# Side-chain requirements of a minibinder against a DUF4440 protein

The surface covered by the binder combined an exposed strand, a short helix with its following loop, and a hydrophobic recess bordered by charged residues. It belonged to a DUF4440 domain-containing protein from Actinomycetes. All structures and binding outcomes described here came from computation, and none was measured.

Target sequence: MVDLTLDRLLDLERQGWDALCRSTGGAHYGDLMTRVALMVLVDGSVLDRDAVVASLDGAPPWDSYELHDVRRVGLGEGAAALVYRARAVRGDEAPFVALMASTYVVVDGEPRLALYQQTTATHGS

Starting minibinder, 75 residues: RRLSPADREWFLRYMRIFARANSSELGRDVRRIVESSRSDEELFDRLRDFMRRNPDKFPHVFLFQGPRIFRELMQ

Co-folded model of the target and the binder:
Amino acid sequence: MVDLTLDRLLDLERQGWDALCRSTGGAHYGDLMTRVALMVLVDGSVLDRDAVVASLDGAPPWDSYELHDVRRVGLGEGAAALVYRARAVRGDEAPFVALMASTYVVVDGEPRLALYQQTTATHGS
Amino acid sequence: RRLSPADREWFLRYMRIFARANSSELGRDVRRIVESSRSDEELFDRLRDFMRRNPDKFPHVFLFQGPRIFRELMQ
């Protein structure tokens, strides 16, 4: 059905970052995440879908972002992950820089986010 | 210098989520404050005071979610 090609995965990931820039991330990820999906965040939290939606409602939006070093990891039929380096800026804050992994699955012919993980390069010991 | 009402509401909502979703010692400390606070006003004051007494425990918590909010609370 839907092919989880590199270009398709990248387009899906950009739609998510665009939503975070527009303060619509809660609605976006609420629709995109599977029922059992988890986000593993840099602050050590593991959020289910409802927690993600609640956390993004009213969260400060990003001004802009860049995605670099994009790679696809095939996971068999109907599943693939996108791995990349993100750089995002908001106001005069230091940039957020992280390695990201987003795992997508096809559910009922539509791509859905199953796992989202952040690994920050700026994280100290 | 004060958080806007929207930022304050988001901060409290996120800290309640953090308390449930973060199994670290810090998550447990925040959960203890959440569970023993009787109002949003008390919760805010206690979380702000806790953060100010423990400035090196929190920068990574807001790294993605809200470093601006963290800075404003720490002044």
């Amino acid at each position: 059905m839907v092919d989880l090609t590199l270009d398709r995965l990248l387009d899906l990931e950009r739609q998510g970052w665009d939503a975070l820039c527009r303060s619509t991330g809660g609605a976006h990820y609420g629709d995109l995440m599977t029922r059992v999906a988890l986000m593993v965040l840099v602050d050590g939290s593991v959020l289910d879908r409802d927690a993600v939606v609640a956390s993004l409602d009213g969260a400060p939006p990003w001004d802009s972002y860049e995605l670099h070093d994009v790679r696809r990891v095939g996971l068999g039929e109907g599943a693939a992950a996108l791995v990349y380096r993100a750089r995002a800026v908001r106001g005069d804050e230091a940039p957020f820089v992280a390695l990201m992994a987003s795992t997508y699955v096809v559910v009922d012919g539509e791509p859905r986010l199953a796992l989202y993980q952040q690994t920050t390069a700026t994280h100290g010991s | 210098r004060r958080l806007s009402p929207a930022d304050r509401e988001w901060f409290l909502r996120y800290m309640r989520i953090f308390a449930r979703a973060n199994s670290s010692e810090l998550g447990r400390d925040v959960r203890r404050i959440v569970e023993s606070s009787r109002s949003d006003e008390e919760l805010f004051d206690r979380l702000r005071d806790f953060m100010r007494r423990n400035p090196d425990k929190f920068p990574h918590v807001f790294l993605f979610q809200g470093p601006r909010i963290f800075r404003e609370l720490m002044q």

The binder's first helix lay along target residues Asp43 to Val46 and Ala54 to Ala59. Binder Phe64, in the loop between helices 4 and 5, reached target Trp17, Trp62 and Phe96. Each round introduced mutations into the baseline, the best design up to that point.

## 1. p.Arg20Glu, p.His60Ile, p.Leu63Ala and p.Arg68Gly

These mutations left the modelled interface about as good as before. Binder Ile60 added target Val42 to the histidine's contact with Asp43, and Gly68 kept the backbone hydrogen bond to target Glu93. Binder Tyr14, however, lost its bond to Asp43, so gains and losses may have cancelled.

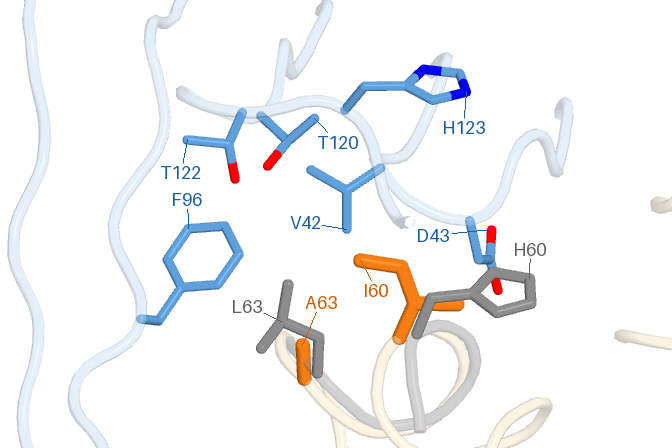
Binder p.Leu63Ala and p.His60Ile near target Val42, Asp43 and Phe96, with old side chains gray, new ones orange and target residues blue. Here and below, any dashes link polar atoms that lie close in one sampled model; the description keeps to bonds found in a majority of the models.

## 2. p.Pro67Gly

With p.Pro67Gly the modelled interface improved, and the design became the baseline. The proline had rested against target Glu93, which glycine hardly reached, but binder Leu63 gained a backbone hydrogen bond to target Arg90. Glycine's flexibility at the start of helix 5 plausibly let the preceding loop settle.

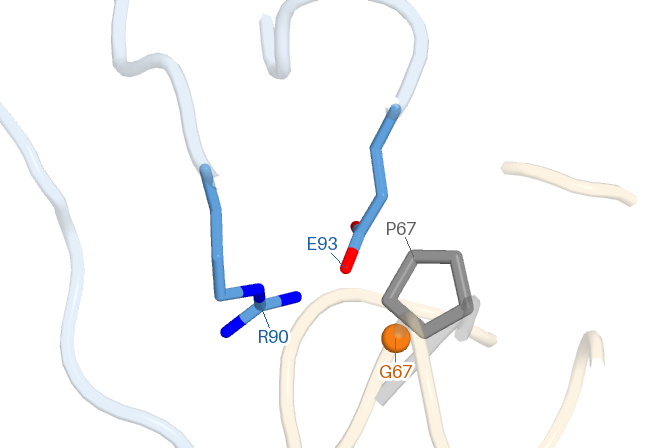
Binder p.Pro67Gly beside target Arg90 and Glu93.

## 3. p.His60Ile, p.Leu63Glu, p.Gly67Pro and p.Arg68Gly

This combination was a poorer predicted binder. The restored proline lay against target Arg90 and Glu93, yet the backbone bonds from binder positions 63 and 64 to Arg90 disappeared. Either the rigid ring or the new charge could have disturbed the loop.

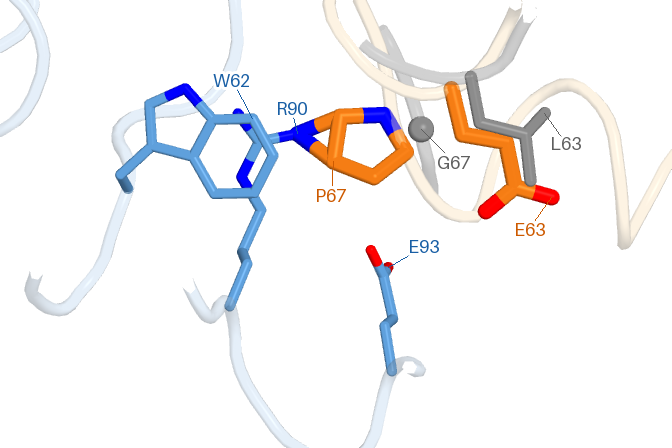
Binder p.Leu63Glu and p.Gly67Pro with target Trp62, Arg90 and Glu93.

## 4. p.Ile17Val

After p.Ile17Val the modelled interface deteriorated sharply. The shorter side chain in helix 1 met target Ala51 instead of Ala54 and Ser55, while binder Tyr14 and Asn22 lost packing against target Ser55 and Ser45, respectively. In this sequence context, removing one carbon apparently unsettled the helix.

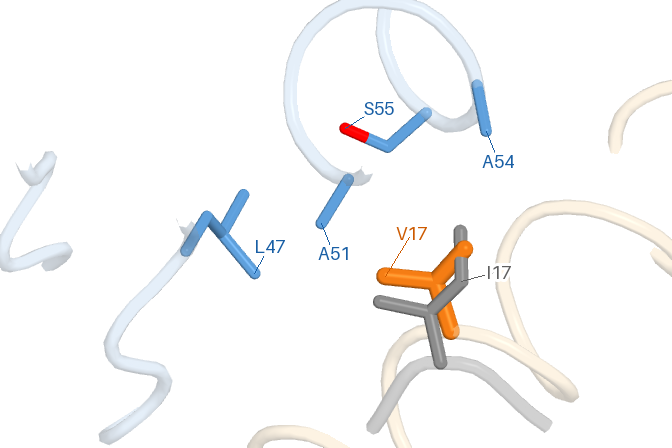
Binder p.Ile17Val among target Leu47, Ala51, Ala54 and Ser55.

## 5. p.Arg13Lys, p.Asn22Ser, p.Phe62Met and p.Gln65Met

Together these substitutions made a poorer predicted binder. Binder Lys13 kept the arginine's backbone partners and formed a salt bridge with target Asp57, but no longer packed on Ala54. Binder Ser22 retained the bond to target Asp43 while losing Gly44 and Ser45, and Met62 left Asp43. The salt bridge seemingly could not offset these losses.

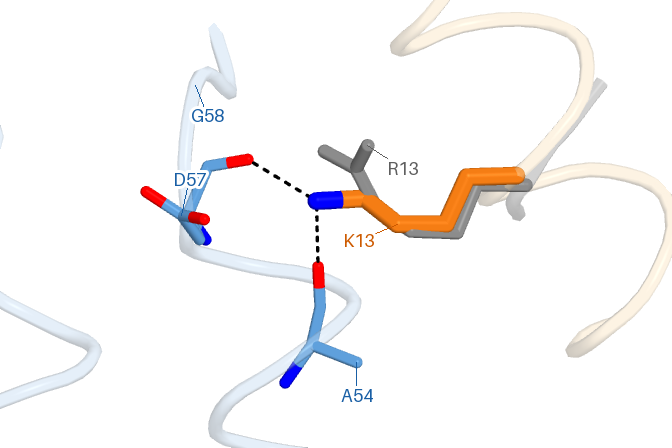
Binder p.Arg13Lys beside target Ala54, Asp57 and Gly58.

## 6. p.Asp49Ala

Predicted binding was essentially unchanged by p.Asp49Ala, and the baseline stood. Neither side chain at this position in helix 3 made lasting contact with the target.

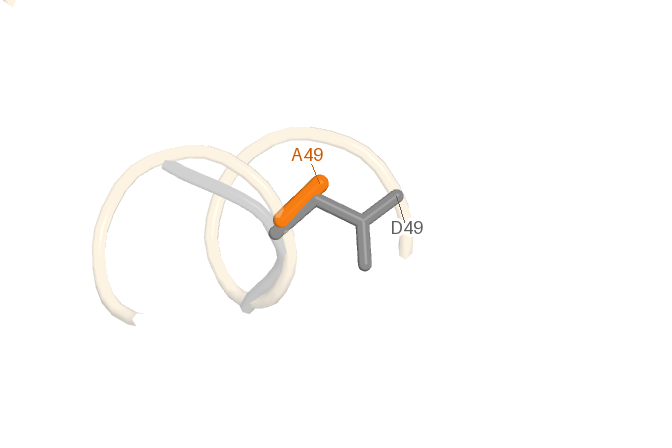
Binder p.Asp49Ala, with no target residue close enough to draw.

## 7. p.Phe62Ile and p.Gln65Met

The pair gave a far poorer predicted binder, and the pose shifted. Binder Ile62 lost the phenylalanine's contact with target Asp43, while Met65 only grazed target Pro60. Binder Phe64 lost its packing on target Trp62 and its bond to Arg90, suggesting that its neighbours had helped position it.

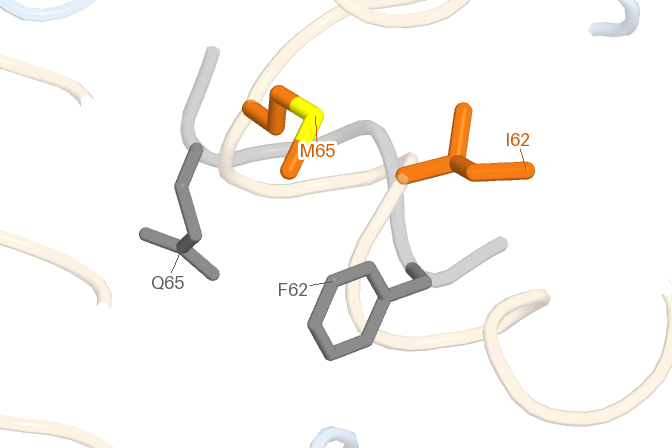
Binder p.Gln65Met and p.Phe62Ile, with the old binder laid onto the new pose and no target residue within drawing range.

## 8. p.Leu63Ala

On its own, p.Leu63Ala made no appreciable difference to the modelled interface and was not kept. Alanine lost the backbone bond to target Arg90 and only brushed Phe96. Neither the leucine side chain nor that bond appeared essential here.

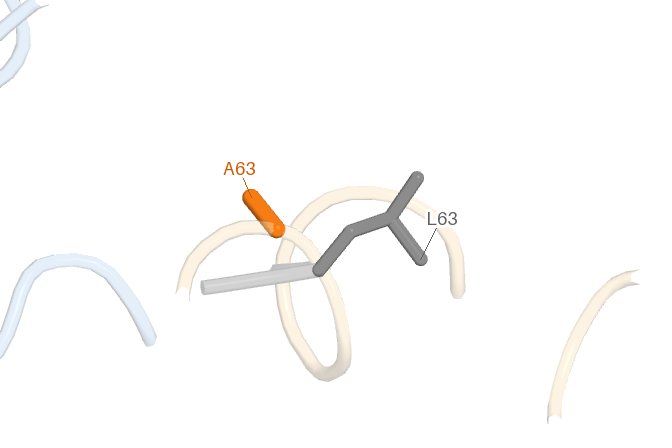
Binder p.Leu63Ala, with no target residue near enough to show.

## 9. p.Ile17Asn, p.Val61Lys, p.Phe62Trp and p.Gln65Arg

The modelled interface deteriorated severely with this set, and the binder could not be placed reliably. Previously, binder Ile17, Val61 and Phe62 had packed on target Ala54 and Ser55, Thr120, and Asp43, respectively. Adding polarity, charge and bulk together may have disrupted that fit, but no single cause could be identified.

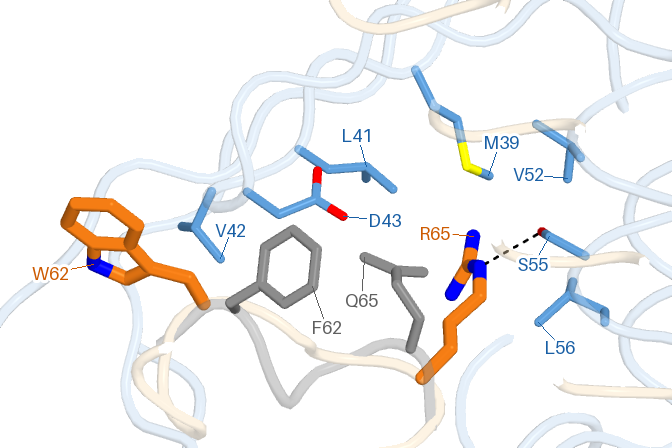
Binder p.Gln65Arg and p.Phe62Trp with target Leu41, Val42, Asp43, Ser55 and Leu56.

## 10. p.Ile69Phe

Introducing p.Ile69Phe in helix 5 produced a poorer predicted binder. Both side chains packed on target Pro60, and elsewhere binder Phe64 gained target Leu20 while Phe62 lost Asp43. The contacts offered no clear explanation.

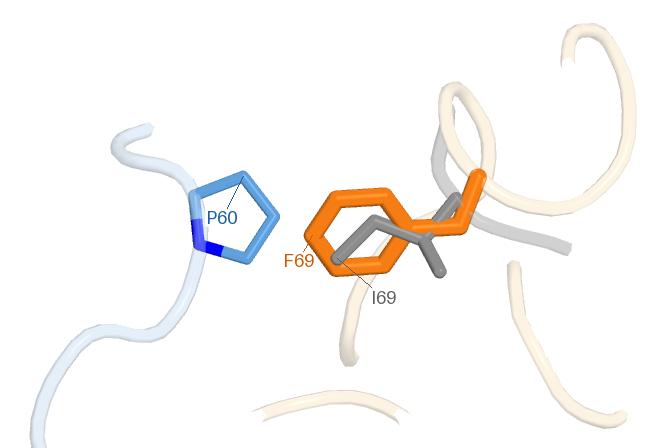
Binder p.Ile69Phe against target Pro60.

## 11. p.Asp49Ala and p.Arg68Gly

With both mutations, predicted binding stayed level with the baseline, which was retained. Binder position 49 remained out of contact. Gly68 preserved the bond to target Glu93, as expected for an interaction made through the backbone.

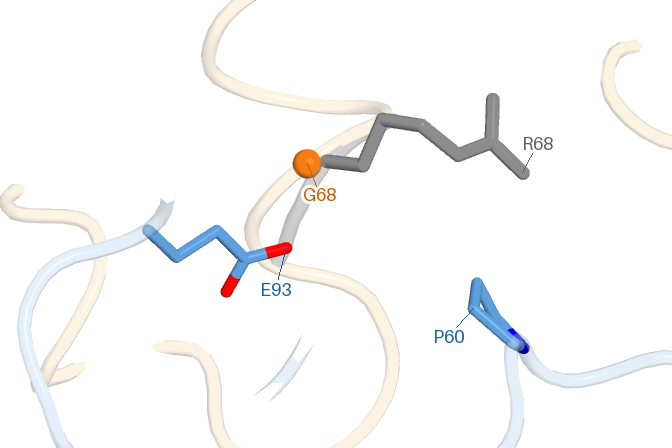
Binder p.Arg68Gly near target Pro60 and Glu93.

## 12. p.Tyr14Leu, p.Leu63Ile, p.Gln65Asn and p.Arg71Lys

The result of these substitutions was a much poorer predicted binder. Binder Leu14 lacked the hydroxyl that had bonded to target Asp43 and scarcely reached Ser55, while Lys71 lost the salt bridge to target Asp92. Binder Ile63 packed on target Phe96, but the loop's bonds to Arg90 vanished. Any of these losses could have contributed.

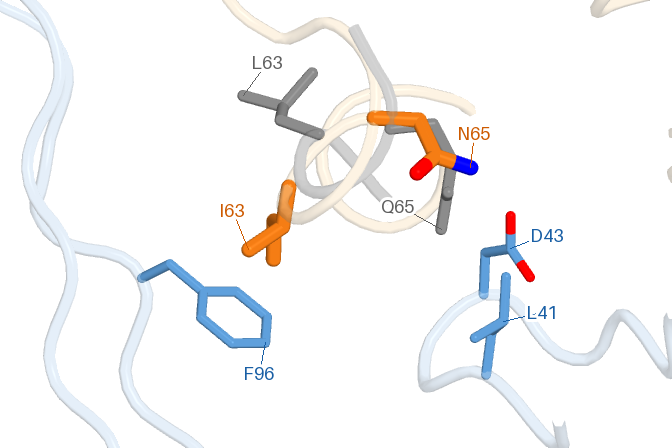
Binder p.Leu63Ile and p.Gln65Asn with target Leu41, Asp43 and Phe96.

## 13. p.Ile17Val, p.Ala21Ser, p.Asp49Ala and p.His60Ile

This set yielded a better predicted binder and was carried forward whole. Binder Val17 now covered target Ala51, Ala54 and Ser55 together, Ser21 kept the backbone pairing with target Val46, and Ile60 packed on target Val42 and Asp43. Since valine alone had been harmful in round 4, its fit seemed to depend on the accompanying mutations. The gain came despite the loss of binder Tyr14's bond to Asp43.

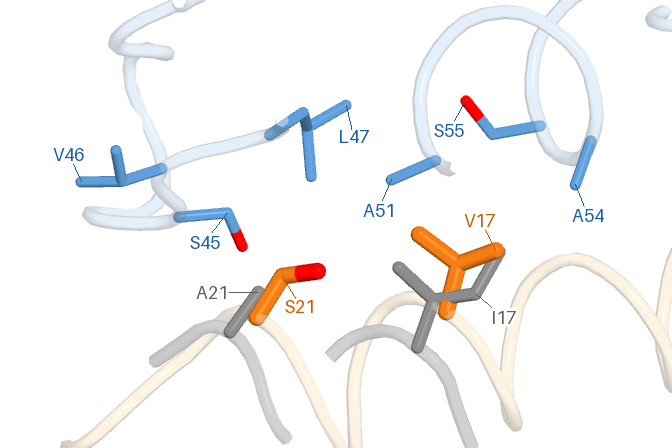
Binder p.Ile17Val and p.Ala21Ser facing target Val46, Leu47, Ala51, Ala54 and Ser55.

## 14. p.Ser21Asp

Under p.Ser21Asp the modelled interface deteriorated markedly. The backbone bond to target Val46 survived, but aspartate pressed against Leu47, and binder Val17 lost its packing on the target helix. A larger, charged group beside a hydrophobic side chain probably pushed the helices apart.

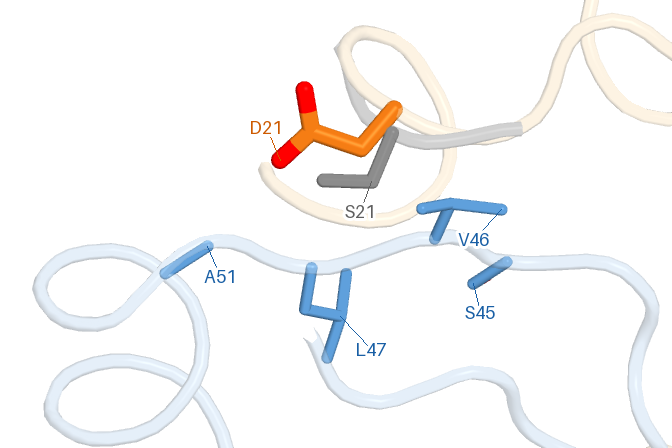
Binder p.Ser21Asp beside target Ser45, Val46, Leu47 and Ala51.

## 15. p.Val17Ile, p.Ser21Ala, p.Leu63Ala and p.Gly67Arg

The design bearing these mutations was a poorer predicted binder. Binder Ile17 and Ala21 both touched target Leu47, and Arg67 bonded to the backbone of target Ala94 and Pro95. Binder positions 63 and 64 nevertheless lost their bonds to target Arg90, as in round 3, when Gly67 had also been replaced.

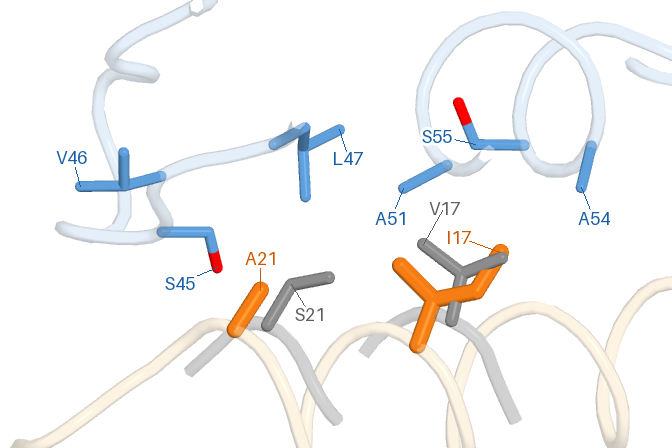
Binder p.Val17Ile and p.Ser21Ala facing target Val46, Leu47, Ala51, Ala54 and Ser55.

## 16. p.Phe64Leu

The modelled interface deteriorated with p.Phe64Leu. Phenylalanine had contacted target Trp17, Leu20, Trp62, Phe96 and Gln118, whereas leucine kept only Phe96 and the backbone bond to Arg90. The smaller aliphatic side chain appeared to match this largely aromatic recess less well.

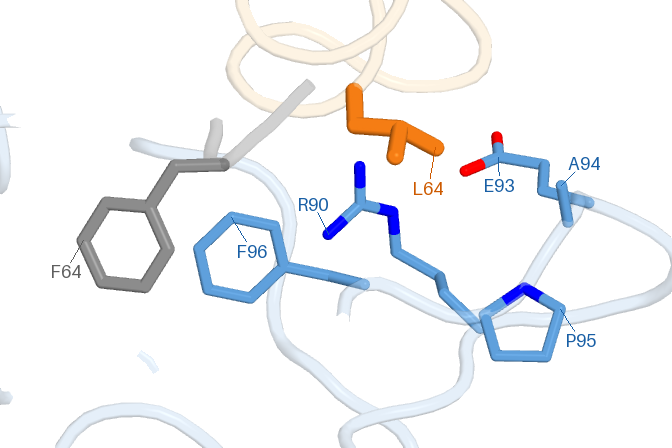
Binder p.Phe64Leu near target Arg90, Glu93 and Phe96, with the old binder laid onto the new pose.

## 17. p.Leu63Ala and p.Arg68Ser

Combining these mutations improved the modelled interface and established a new baseline. Binder Ala63 gave up target Val42 but kept Phe96 and the bond to Arg90, while Ser68 still bonded to target Glu93 through its backbone. No new contact at either position explained the gain, and neither mutation was tested alone on this background.

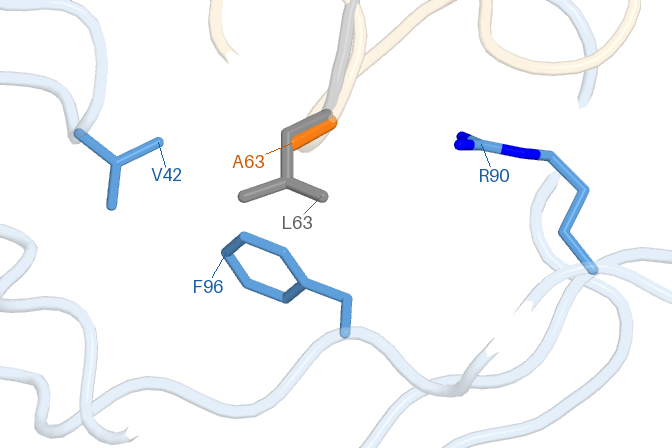
Binder p.Leu63Ala with target Val42, Arg90 and Phe96.

## 18. p.Val61Ala and p.Phe64Trp

These two changes made a far poorer predicted binder. Binder Trp64 reached target Leu41 and Leu56 but lost Trp17 and the backbone bond to target Trp62. Binder Ala61 made little contact, and Ile60 left target Val42 and Asp43. The larger ring, the smaller residue 61, or both may have displaced helix 4.

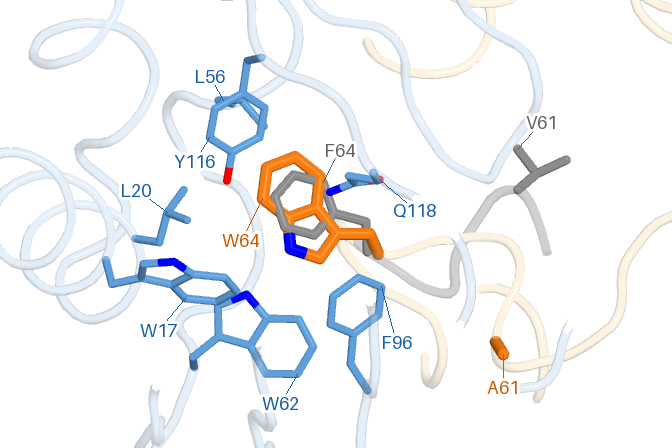
Binder p.Phe64Trp and p.Val61Ala with target Trp17, Leu20, Leu56, Trp62 and Phe96.

## 19. p.Phe64Trp and p.Ile69Asn

With this pairing the modelled interface deteriorated. Binder Trp64 spread as far as target Tyr116, yet again lost Trp17 and the backbone bond to Trp62. Polar Asn69 largely gave up target Pro60. Wider contact did not appear to mean a better fit, although tryptophan was never tested alone.

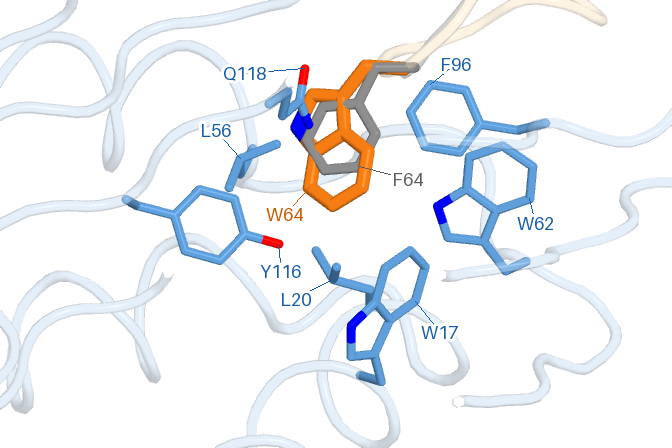
Binder p.Phe64Trp among target Trp17, Leu20, Trp62, Phe96 and Tyr116.

## What the target asks of a binder

The best design was that of round 17, a far better predicted binder than the start, with a confidently modelled interface. It carried p.Ile17Val, p.Ala21Ser, p.Asp49Ala, p.His60Ile, p.Leu63Ala, p.Pro67Gly and p.Arg68Ser.

Final sequence: RRLSPADREWFLRYMRVFARSNSSELGRDVRRIVESSRSDEELFDRLRAFMRRNPDKFPIVFAFQGGSIFRELMQ

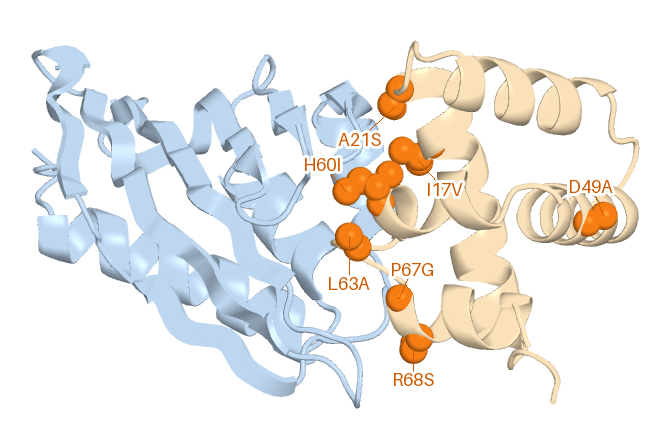
The final complex, with the target pale blue, the binder pale orange and side chains differing from the start as orange spheres.

Along the first helix, the predictions favored a branched hydrophobic residue at binder position 17 against target Ala54 and Ser55, with valine succeeding only alongside other mutations. Position 21, paired with target Val46, suited a small uncharged side chain. Binder Trp10, Arg13, Tyr14 and Asn22 supplied the surrounding packing and hydrogen bonds, though none was tested individually.

At the hydrophobic recess, the predictions favored phenylalanine at binder position 64, with glycine nearby at 67 and isoleucine at 69 against target Pro60. The best design also placed Ile60 on target Val42 and Arg71 in a salt bridge with target Asp92. Binder positions 63 and 68 bonded through their backbones and accepted small side chains, while position 49 appeared indifferent.

The predictions argued against aspartate at binder position 21, leucine at 64 and phenylalanine at 69. Tryptophan at 64 and replacements of Phe62, Gln65 or Gly67 also warranted caution, although those occurred only in combinations.